Biochemist: The target is an antibiotic biosynthesis monooxygenase from an Acidimicrobiaceae bacterium. Its sequence: MQLIYFETVRDSHDNDDLHATAVADMRVLAEETDGFVQWRDRDEGLTYWGVVIFENEEAAVRWSTHPDHARIHNLAEGGLYASIRTIAFDSVRDKSYRDGA

Our starting antibody Fv: VH: EVQLQESGPSLVKPSQTLSLTCSVTGDSIDRRMWSWIRKFPGNKLEYMGYIQNSGDSAYHPSLKSRISITRDTSKNQYYLQLNSVTTEDTATYYCARSGLRYWGQGTSVTVSS VL: DIVLTQSPATLSVTPGDSVSLSCRASQSVSFMTHWYQQKSHESPRLLIKYADTLMSGIPSRFSGSGSGTDFTLSINSVETEDFGMYFCQQRYGDIYTFGGGTKLEIK

Folding the sequences together gives this model.
């Protein structure tokens, strides 16, 4: 699996609505990408961060290089964010535990 | 193949609460965002809101005071609750995956005395 | 409130004609407009996303253009299967608004 960590920081709350739209549409694009596994995120005021998981690097690249990804990203970058950070991780172990199993 | 199916009453009286269920097969509802849309007589569409995998929901501002979208991940179902309905809420109600690529068949709801 | 006005309300054409459907927003919505087709007794079908991006499986005779407040869906050489309702939708703010629709019908 490949996990993408992402973080955005805004200078003010002036563009909360545009930020919410950009996140929602970016998430929809990920969810509709073949090999999508999960999206988890957290809004901490002016800092927004999360993770998106794909089955493999090929799926993550399909998302990150999709033309709509660039358009939505540029909509948000027009003075919306003070910083944007992403980090890609490859899984080395995957374990699940169930209560009572 | 993802399939969505709406279920619920076809007739609701004014001032009552409309409650609909969307049953999802072929996908897990806790992995994605899910939406409700309605179509009024006269072919007008309205996006009502969505629920995300955290259980948090977002709503059309005009509905915010009387709408609730919830889920039960153990049943792979999500729900629409619309309080204090009037005849203006008569519509066909659709559930859809939030990319709006996969829709249910729609369920017709009439609000009438 | 962002209001989308679609025109004309009804468009009567002969198969083989080329047509353009208009969607106008009451304020700028950037590129954030989708187009849907709905035939009788069917659910809506996404044709075009983000003003100009044709969805997979949609015939190339469909195209979209526009930015800001003025958007156009074009159908080059209408086929009999294209008759039905067409809706635009904006996705710029918290309120996702649909236009009132254009009915494409056989002359």
């Amino acid at each position: 699996m490949q996990l993408i960590y992402f973080e955005t920081v805004r200078d003010s709350h002036d563009n909360d609505d545009l930020h919410a739209t950009a996140v929602a549409d970016m998430r929809v694009l990920a969810e509709e990408t073949d090999g999508f596994v999960q999206w988890r995120d957290r809004d901490e005021g002016l800092t927004y961060w999360g993770v998106v998981i794909f089955e493999n690097e090929e799926a993550a690249v399909r998302w990150s290089t999709h033309p709509d990804h660039a358009r939505i990203h540029n909509l948000a970058e027009g003075g919306l964010y003070a910083s944007i950070r992403t980090i890609a991780f490859d899984s080395v172990r995957d374990k699940s535990y169930r209560d009572g199993a | 193949e993802v399939q969505l199916q709406e279920s619920g009453p076809s007739l609701v009286k004014p001032s009552q609460t409309l409650s609909l269920t969307c049953s999802v097969t072929g996908d897990s509802i806790d992995r994605r965002m899910w939406s409700w849309i309605r179509k009024f007589p006269g072919n007008k569409l309205e996006y009502m809101g969505y629920i995300q995998n955290s259980g948090d929901s977002a709503y059309h501002p005009s509905l915010k005071s009387r709408i609730s979208i919830t889920r039960d991940t153990s049943k792979n179902q999500y729900y629409l609750q619309l309080n204090s309905v009037t005849t203006e809420d008569t519509a066909t109600y659709y559930c859809a995956r939030s990319g709006l690529r996969y829709w249910g068949q729609g369920t017709s709801v009439t609000v009438s005395s | 409130d962002i209001v989308l006005t679609q025109s004309p309300a009804t468009l009567s054409v002969t198969p083989g004609d080329s047509v353009s459907l208009s969607c106008r927003a009451s304020q700028s919505v950037s590129f954030m407009t989708h187009w849907y087709q709905q035939k009788s007794h069917e659910s809506p079908r996404l044709l075009i996303k983000y003003a100009d991006t044709l969805m997979s499986g949609i015939p190339s005779r469909f195209s979209g253009s526009g930015s800001g407040t003025d958007f156009t869906l074009s159908i080059n050489s209408v086929e009999t299967e294209d008759f039905g309702m067409y809706f635009c939708q904006q996705r710029y703010g918290d309120i996702y608004t649909f236009g009132g629709g254009t009915k494409l019908e056989i002359k």

Where is the site?

Structural biologist: It spans two helical stretches and a neighbouring strand, mixing charged and hydrophobic side chains. Every structure and binding outcome here is predicted, with nothing measured. Numbering runs sequentially along each chain, and the baseline is the best design so far.

Biochemist: The first round pairs heavy-chain R32K with light-chain F31M. Arg32 touches target Glu31 and Phe36, hydrogen-bonding to the Glu31 backbone; Phe31 rests on target Arg71 and Leu75. Does binding drop?

Structural biologist: Yes, predicted binding drops sharply. No reliable pose emerges, and this pair alone cannot tell us which change is responsible.

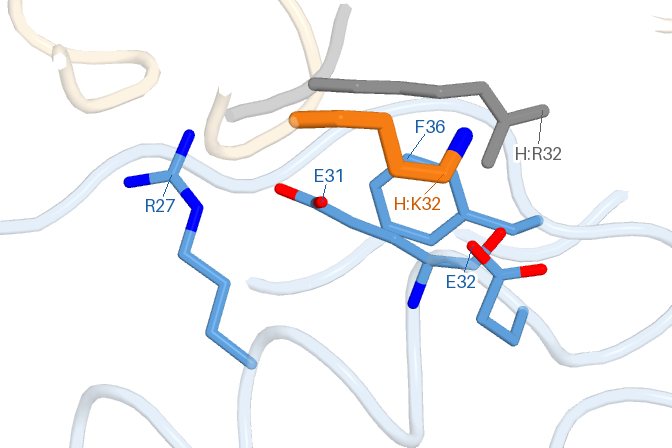
Heavy-chain R32K on the baseline pose near target Glu31 and Phe36, with the old side chain gray, the new one orange and target residues blue. Only one of the repeated predictions is pictured each time, with dashes for its possible hydrogen bonds; the text follows the consensus of the predictions, so the two can differ.

Biochemist: Light-chain Tyr50 lies against target Asp25, Asp68 and Ile72, and hydrogen-bonds to Asp25 and, through its backbone, Arg71. What would you anticipate from Y50R?

Structural biologist: A large predicted decline, with no dependable placement. Arginine might seem suited to the aspartates, but probably cannot replace a ring that both packs and positions a hydroxyl.

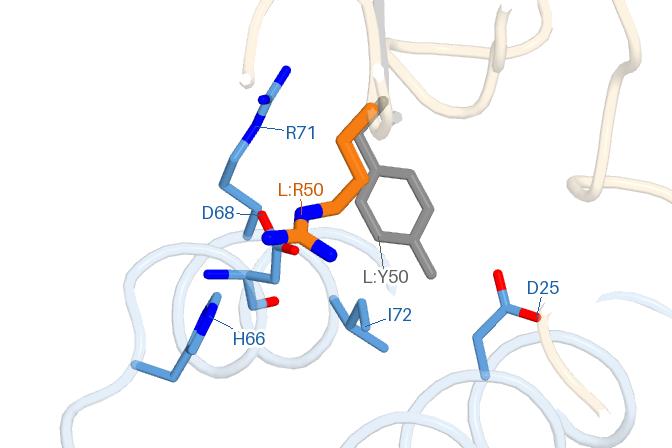
Light-chain Y50R on the baseline pose, near target Asp25, Asp68, Arg71 and Ile72.

Biochemist: Light-chain Tyr96 only grazes target Ala24 and Asp25. Is binding gained or reduced with Y96V?

Structural biologist: Neither; the prediction is about level. Valine makes no consistent contact, and although some backbone hydrogen bonds vanish elsewhere, this ring seems dispensable. We keep the baseline.

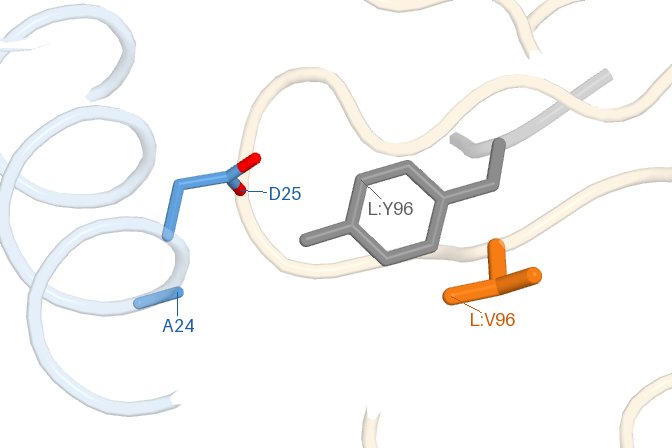
Light-chain Y96V beside target Ala24 and Asp25.

Biochemist: Back to light-chain Phe31, on target Arg71 and Leu75. Does F31L bind more tightly than the baseline?

Structural biologist: No; predicted binding is much weaker, and the pose becomes uncertain. Leucine is hydrophobic too, so the position probably depends on phenylalanine's flat shape.

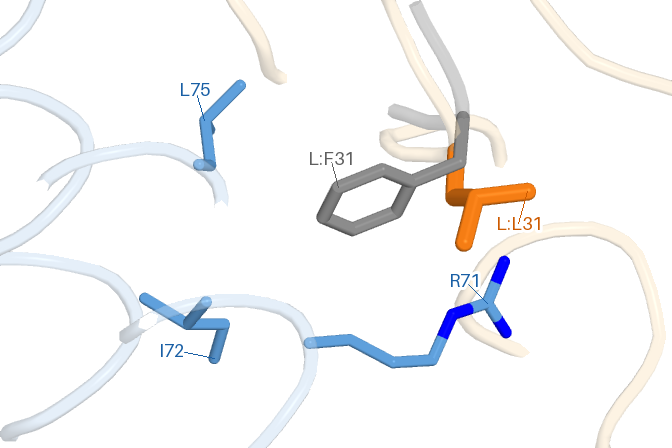
Light-chain F31L on the baseline pose, near target Arg71, Ile72 and Leu75.

Biochemist: Light-chain Met32 sits against target Asp25 and Leu75. Judge M32W: does binding fall?

Structural biologist: Yes, it falls steeply in the prediction, leaving no trustworthy pose. Tryptophan's fused rings may be too bulky for the space between the helices.

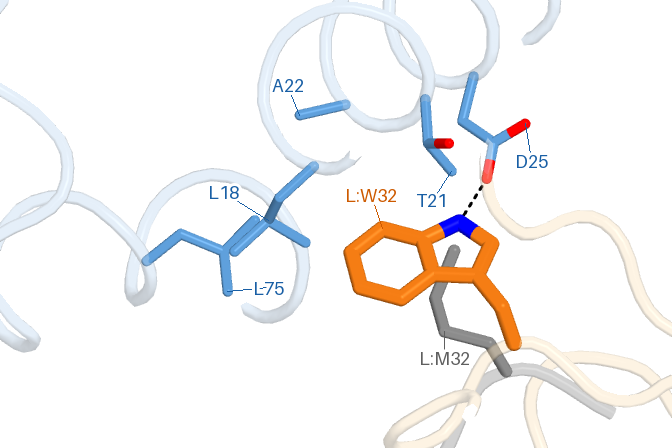
Light-chain M32W near target Thr21, Asp25 and Leu75.

Biochemist: Next come heavy-chain R97K and light-chain Y50H. Arg97 forms a salt bridge with target Glu32, while Tyr50 contacts target Asp25, Asp68, Arg71 and Ile72. What do you expect?

Structural biologist: A large decline in computed binding, with no convincing pose. Histidine may lack tyrosine's reach, but the lysine could also contribute.

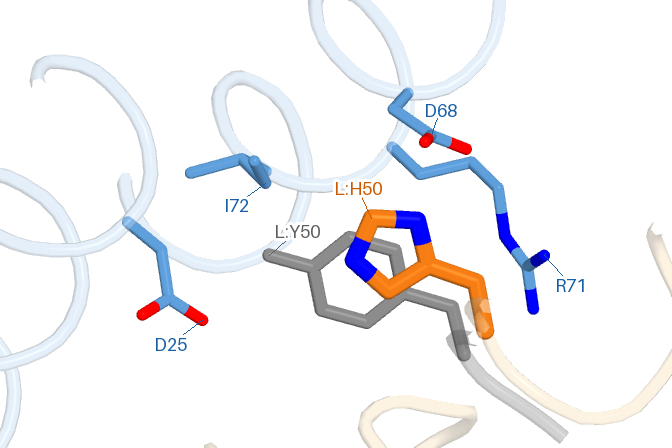
Light-chain Y50H on the baseline pose, near target Asp25, Asp68, Arg71 and Ile72.

Biochemist: Now heavy-chain R31I with light-chain M32F. Arg31 hydrogen-bonds to the backbone of target Phe36 and Val37; Met32 touches target Asp25 and Leu75. Is binding gained or reduced?

Structural biologist: Gained, by prediction, and both changes enter the baseline. Ile31 merely brushes the target, while Phe32 keeps methionine's partners and adds target Thr21. Elsewhere, heavy-chain Ser98 bonds to target Glu31 and light-chain Phe31 reaches target Ile72, though light-chain Arg91 loses its salt bridge to target Asp25. A single ring may fill space that tryptophan overfills, but neither change is isolated.

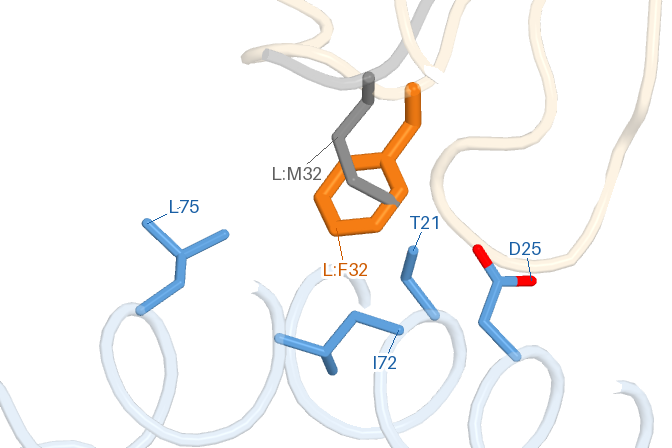
Light-chain M32F near target Thr21, Asp25, Ile72 and Leu75.

Biochemist: With that Ser98 bond to Glu31, and Phe31 on Arg71, Ile72 and Leu75, does heavy-chain S98D plus light-chain F31R bind more tightly?

Structural biologist: No; modelled binding is far weaker, without a credible pose. Either change could introduce repulsion: aspartate beside target Glu31, or arginine beside target Arg71.

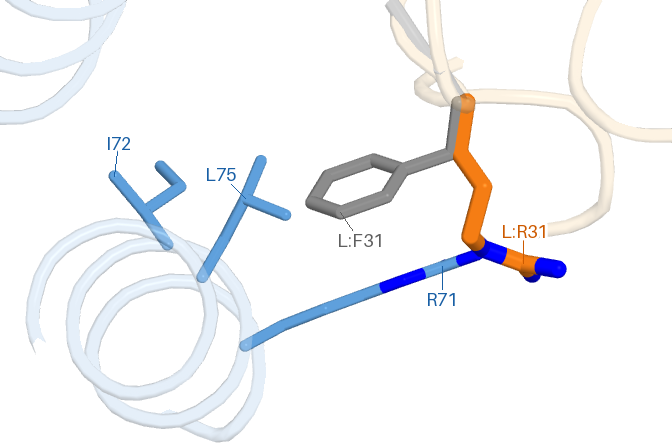
Light-chain F31R on the baseline pose, near target Arg71, Ile72 and Leu75.

Biochemist: Light-chain Asp94 just skims target Ala20. Does binding drop with D94T?

Structural biologist: No, predicted binding climbs, and we carry Thr94 forward. It also only skims Ala20, so contacts don't explain the gain. Asp94 lies near target Asp17 in the starting design, so removing a negative charge may help.

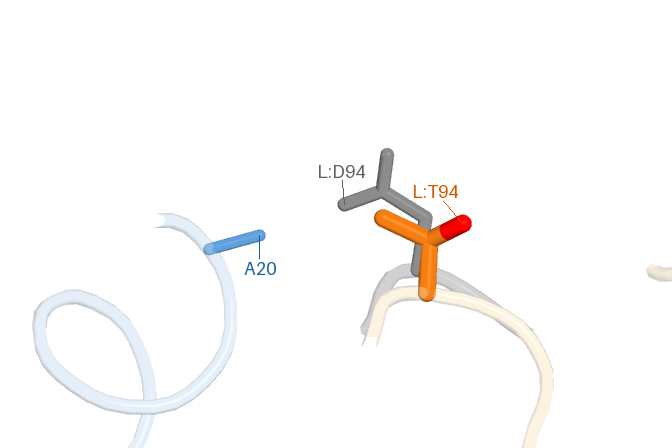
Light-chain D94T beside target Ala20.

Biochemist: Light-chain Tyr92 covers target Asp17, Leu18 and Thr21. What would you anticipate from Y92R?

Structural biologist: A steep predicted decline. Arg92 forms a salt bridge with Asp17, and light-chain Arg91 regains its own with target Asp25, but position 92 loses Leu18 and Thr21. Charge pairing apparently cannot make up for the ring's broad packing.

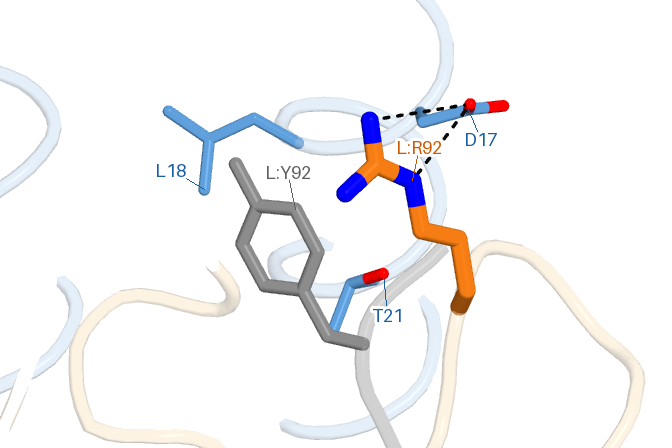
Light-chain Y92R near target Asp17, Leu18 and Thr21.

Biochemist: Light-chain Phe31 still spans target Arg71, Ile72 and Leu75. Is binding gained or reduced with F31D?

Structural biologist: Greatly reduced, in the model. Asp31 makes a salt bridge with Arg71 but gives up Ile72 and Leu75. That hydrophobic contact probably matters more than complementing the charge.

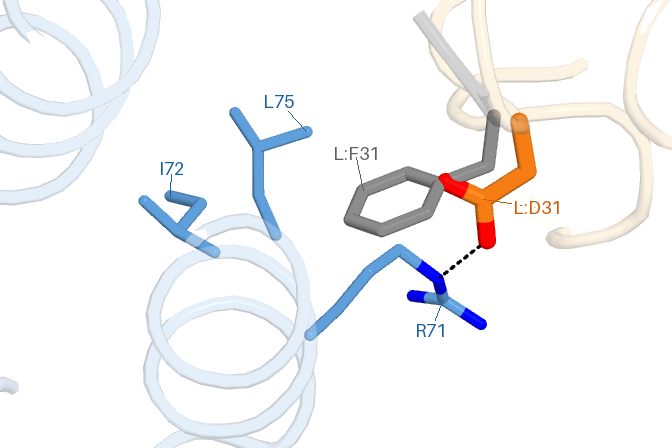
Light-chain F31D near target Arg71, Ile72 and Leu75.

Biochemist: Light-chain Arg91 lightly touches target Thr21, and light-chain Gly93 hydrogen-bonds to it through its backbone. Does R91N with G93K bind more tightly than the baseline?

Structural biologist: No; predicted binding is far weaker, and the placement is unreliable. A side chain at 93 might disturb the loop, but this pair cannot separate that from losing Arg91.

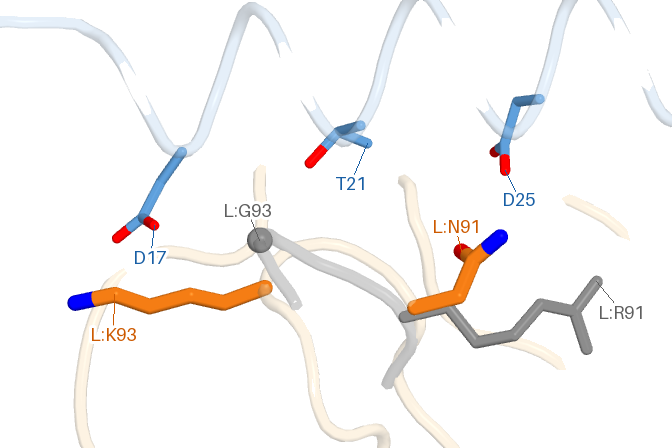
Light-chain R91N and G93K on the baseline pose, near target Asp17, Thr21 and Asp25.

Biochemist: Take light-chain G93L alone, at that same backbone contact with target Thr21. Does binding drop?

Structural biologist: Yes, computed binding drops heavily. Leu93 meets target Asp17, and the Thr21 hydrogen bond passes to light-chain Tyr92, which stops packing against both residues. Glycine probably allows the close approach that seats its neighbour's ring.

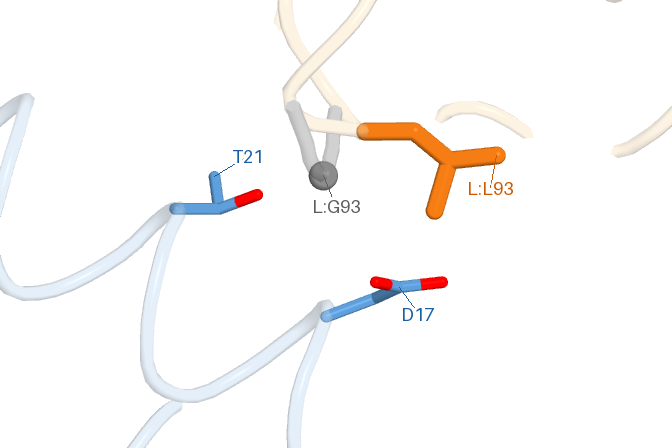
Light-chain G93L near target Asp17 and Thr21.

Biochemist: Light-chain F31Y adds a hydroxyl to the ring on target Arg71, Ile72 and Leu75. What would you expect?

Structural biologist: A large predicted decline. Tyr31 touches Arg71 and hydrogen-bonds to its backbone, but leaves Ile72 and Leu75. Satisfying the hydroxyl may pull the ring off that patch, so being aromatic seems insufficient.

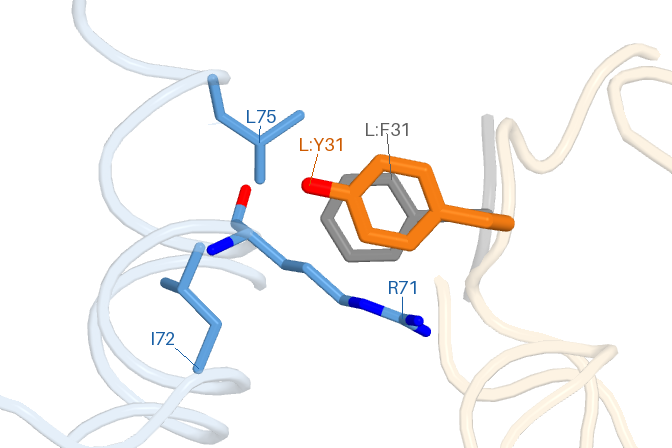
Light-chain F31Y near target Arg71, Ile72 and Leu75.

Biochemist: Heavy-chain Ser54 has no consistent target contact. Is binding gained or reduced with S54T?

Structural biologist: Gained, according to the prediction, so Thr54 joins the baseline. It nestles against target Arg40 on the strand; the extra methyl group probably supplies the reach serine lacks.

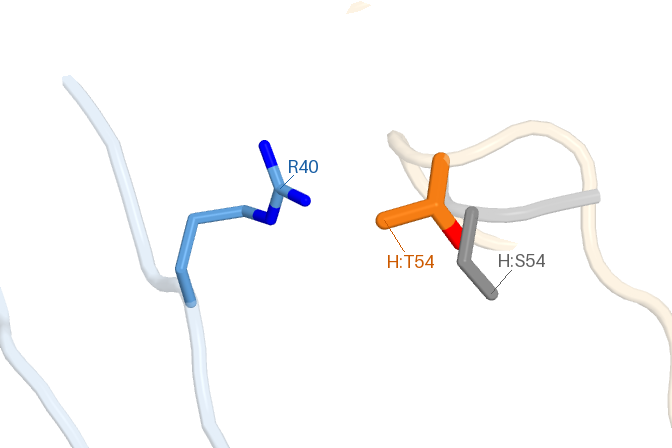
Heavy-chain S54T beside target Arg40.

Biochemist: With heavy-chain Thr54 against target Arg40, does T54G bind more tightly than the baseline?

Structural biologist: No; predicted binding is weaker. The Arg40 contact disappears, and heavy-chain Met33 stops packing against target Glu31. Together with serine's result, that suggests threonine's bulk is useful.

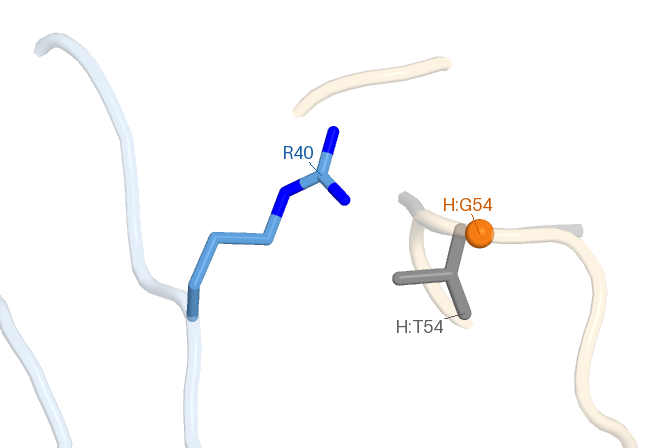
Heavy-chain T54G beside target Arg40.

Biochemist: Heavy-chain Arg32 now rests on target Glu31 and hydrogen-bonds to its backbone. Judge R32K alone: does binding drop?

Structural biologist: No, it holds steady in the model, and Arg32 stays. Lysine preserves both interactions, so either long, positive side chain seems adequate. This points to light-chain F31M as the first round's problem, although the baseline has since changed.

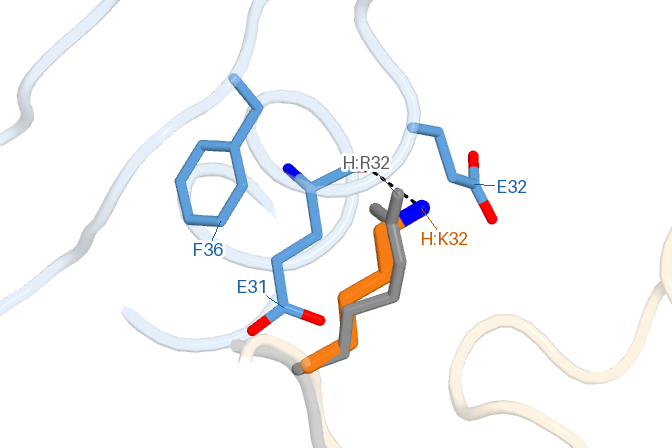
Heavy-chain R32K near target Glu31, Glu32 and Phe36.

Biochemist: Light-chain Met55 makes no lasting target contact. What would you anticipate from M55L?

Structural biologist: Essentially no change in predicted binding. Leucine stays clear of the target too, which probably explains it, and Met55 remains.

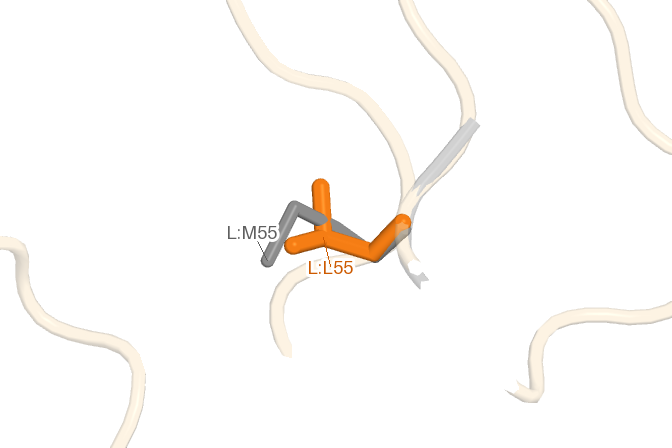
Light-chain M55L, with no target residue close enough to draw.

Biochemist: Which design is best overall?

Structural biologist: The one carrying heavy-chain R31I and S54T with light-chain M32F and D94T. It is predicted to bind far better than the start, with a confidently modelled interface. Its sequence: VH: EVQLQESGPSLVKPSQTLSLTCSVTGDSIDIRMWSWIRKFPGNKLEYMGYIQNTGDSAYHPSLKSRISITRDTSKNQYYLQLNSVTTEDTATYYCARSGLRYWGQGTSVTVSS VL: DIVLTQSPATLSVTPGDSVSLSCRASQSVSFFTHWYQQKSHESPRLLIKYADTLMSGIPSRFSGSGSGTDFTLSINSVETEDFGMYFCQQRYGTIYTFGGGTKLEIK

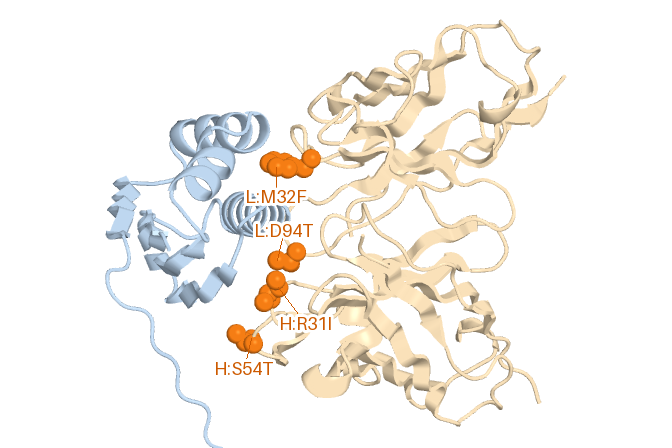
The final complex, with the target pale blue, the binder pale orange and side chains that differ from the start as orange spheres.

Biochemist: So what does this target want from a binder?

Structural biologist: The predictions favor light-chain rings against the helices: Phe31 on target Arg71, Ile72 and Leu75; Tyr50 on target Asp25 and Asp68; and Tyr92 on target Asp17, Leu18 and Thr21, with Gly93 beside it. Light-chain Phe32 fits too, though it arrives in a pair, and neutral threonine is preferred to aspartate at 94. Light-chain Lys49 and Asp52 form salt bridges with target Asp68 and Arg71, but are never varied.

On the heavy chain, the predictions favor arginine or lysine at 32 against target Glu31, and threonine at 54 against target Arg40. Heavy-chain Met33, Gln52 and Asn53, also unvaried, gather around target Arg27.

They argue against trading rings for charges, even when a salt bridge forms, and against replacing light-chain Phe31 with even close relatives. Tryptophan at light-chain 32, a bulky residue at light-chain 93 and glycine at heavy-chain 54 are also best avoided.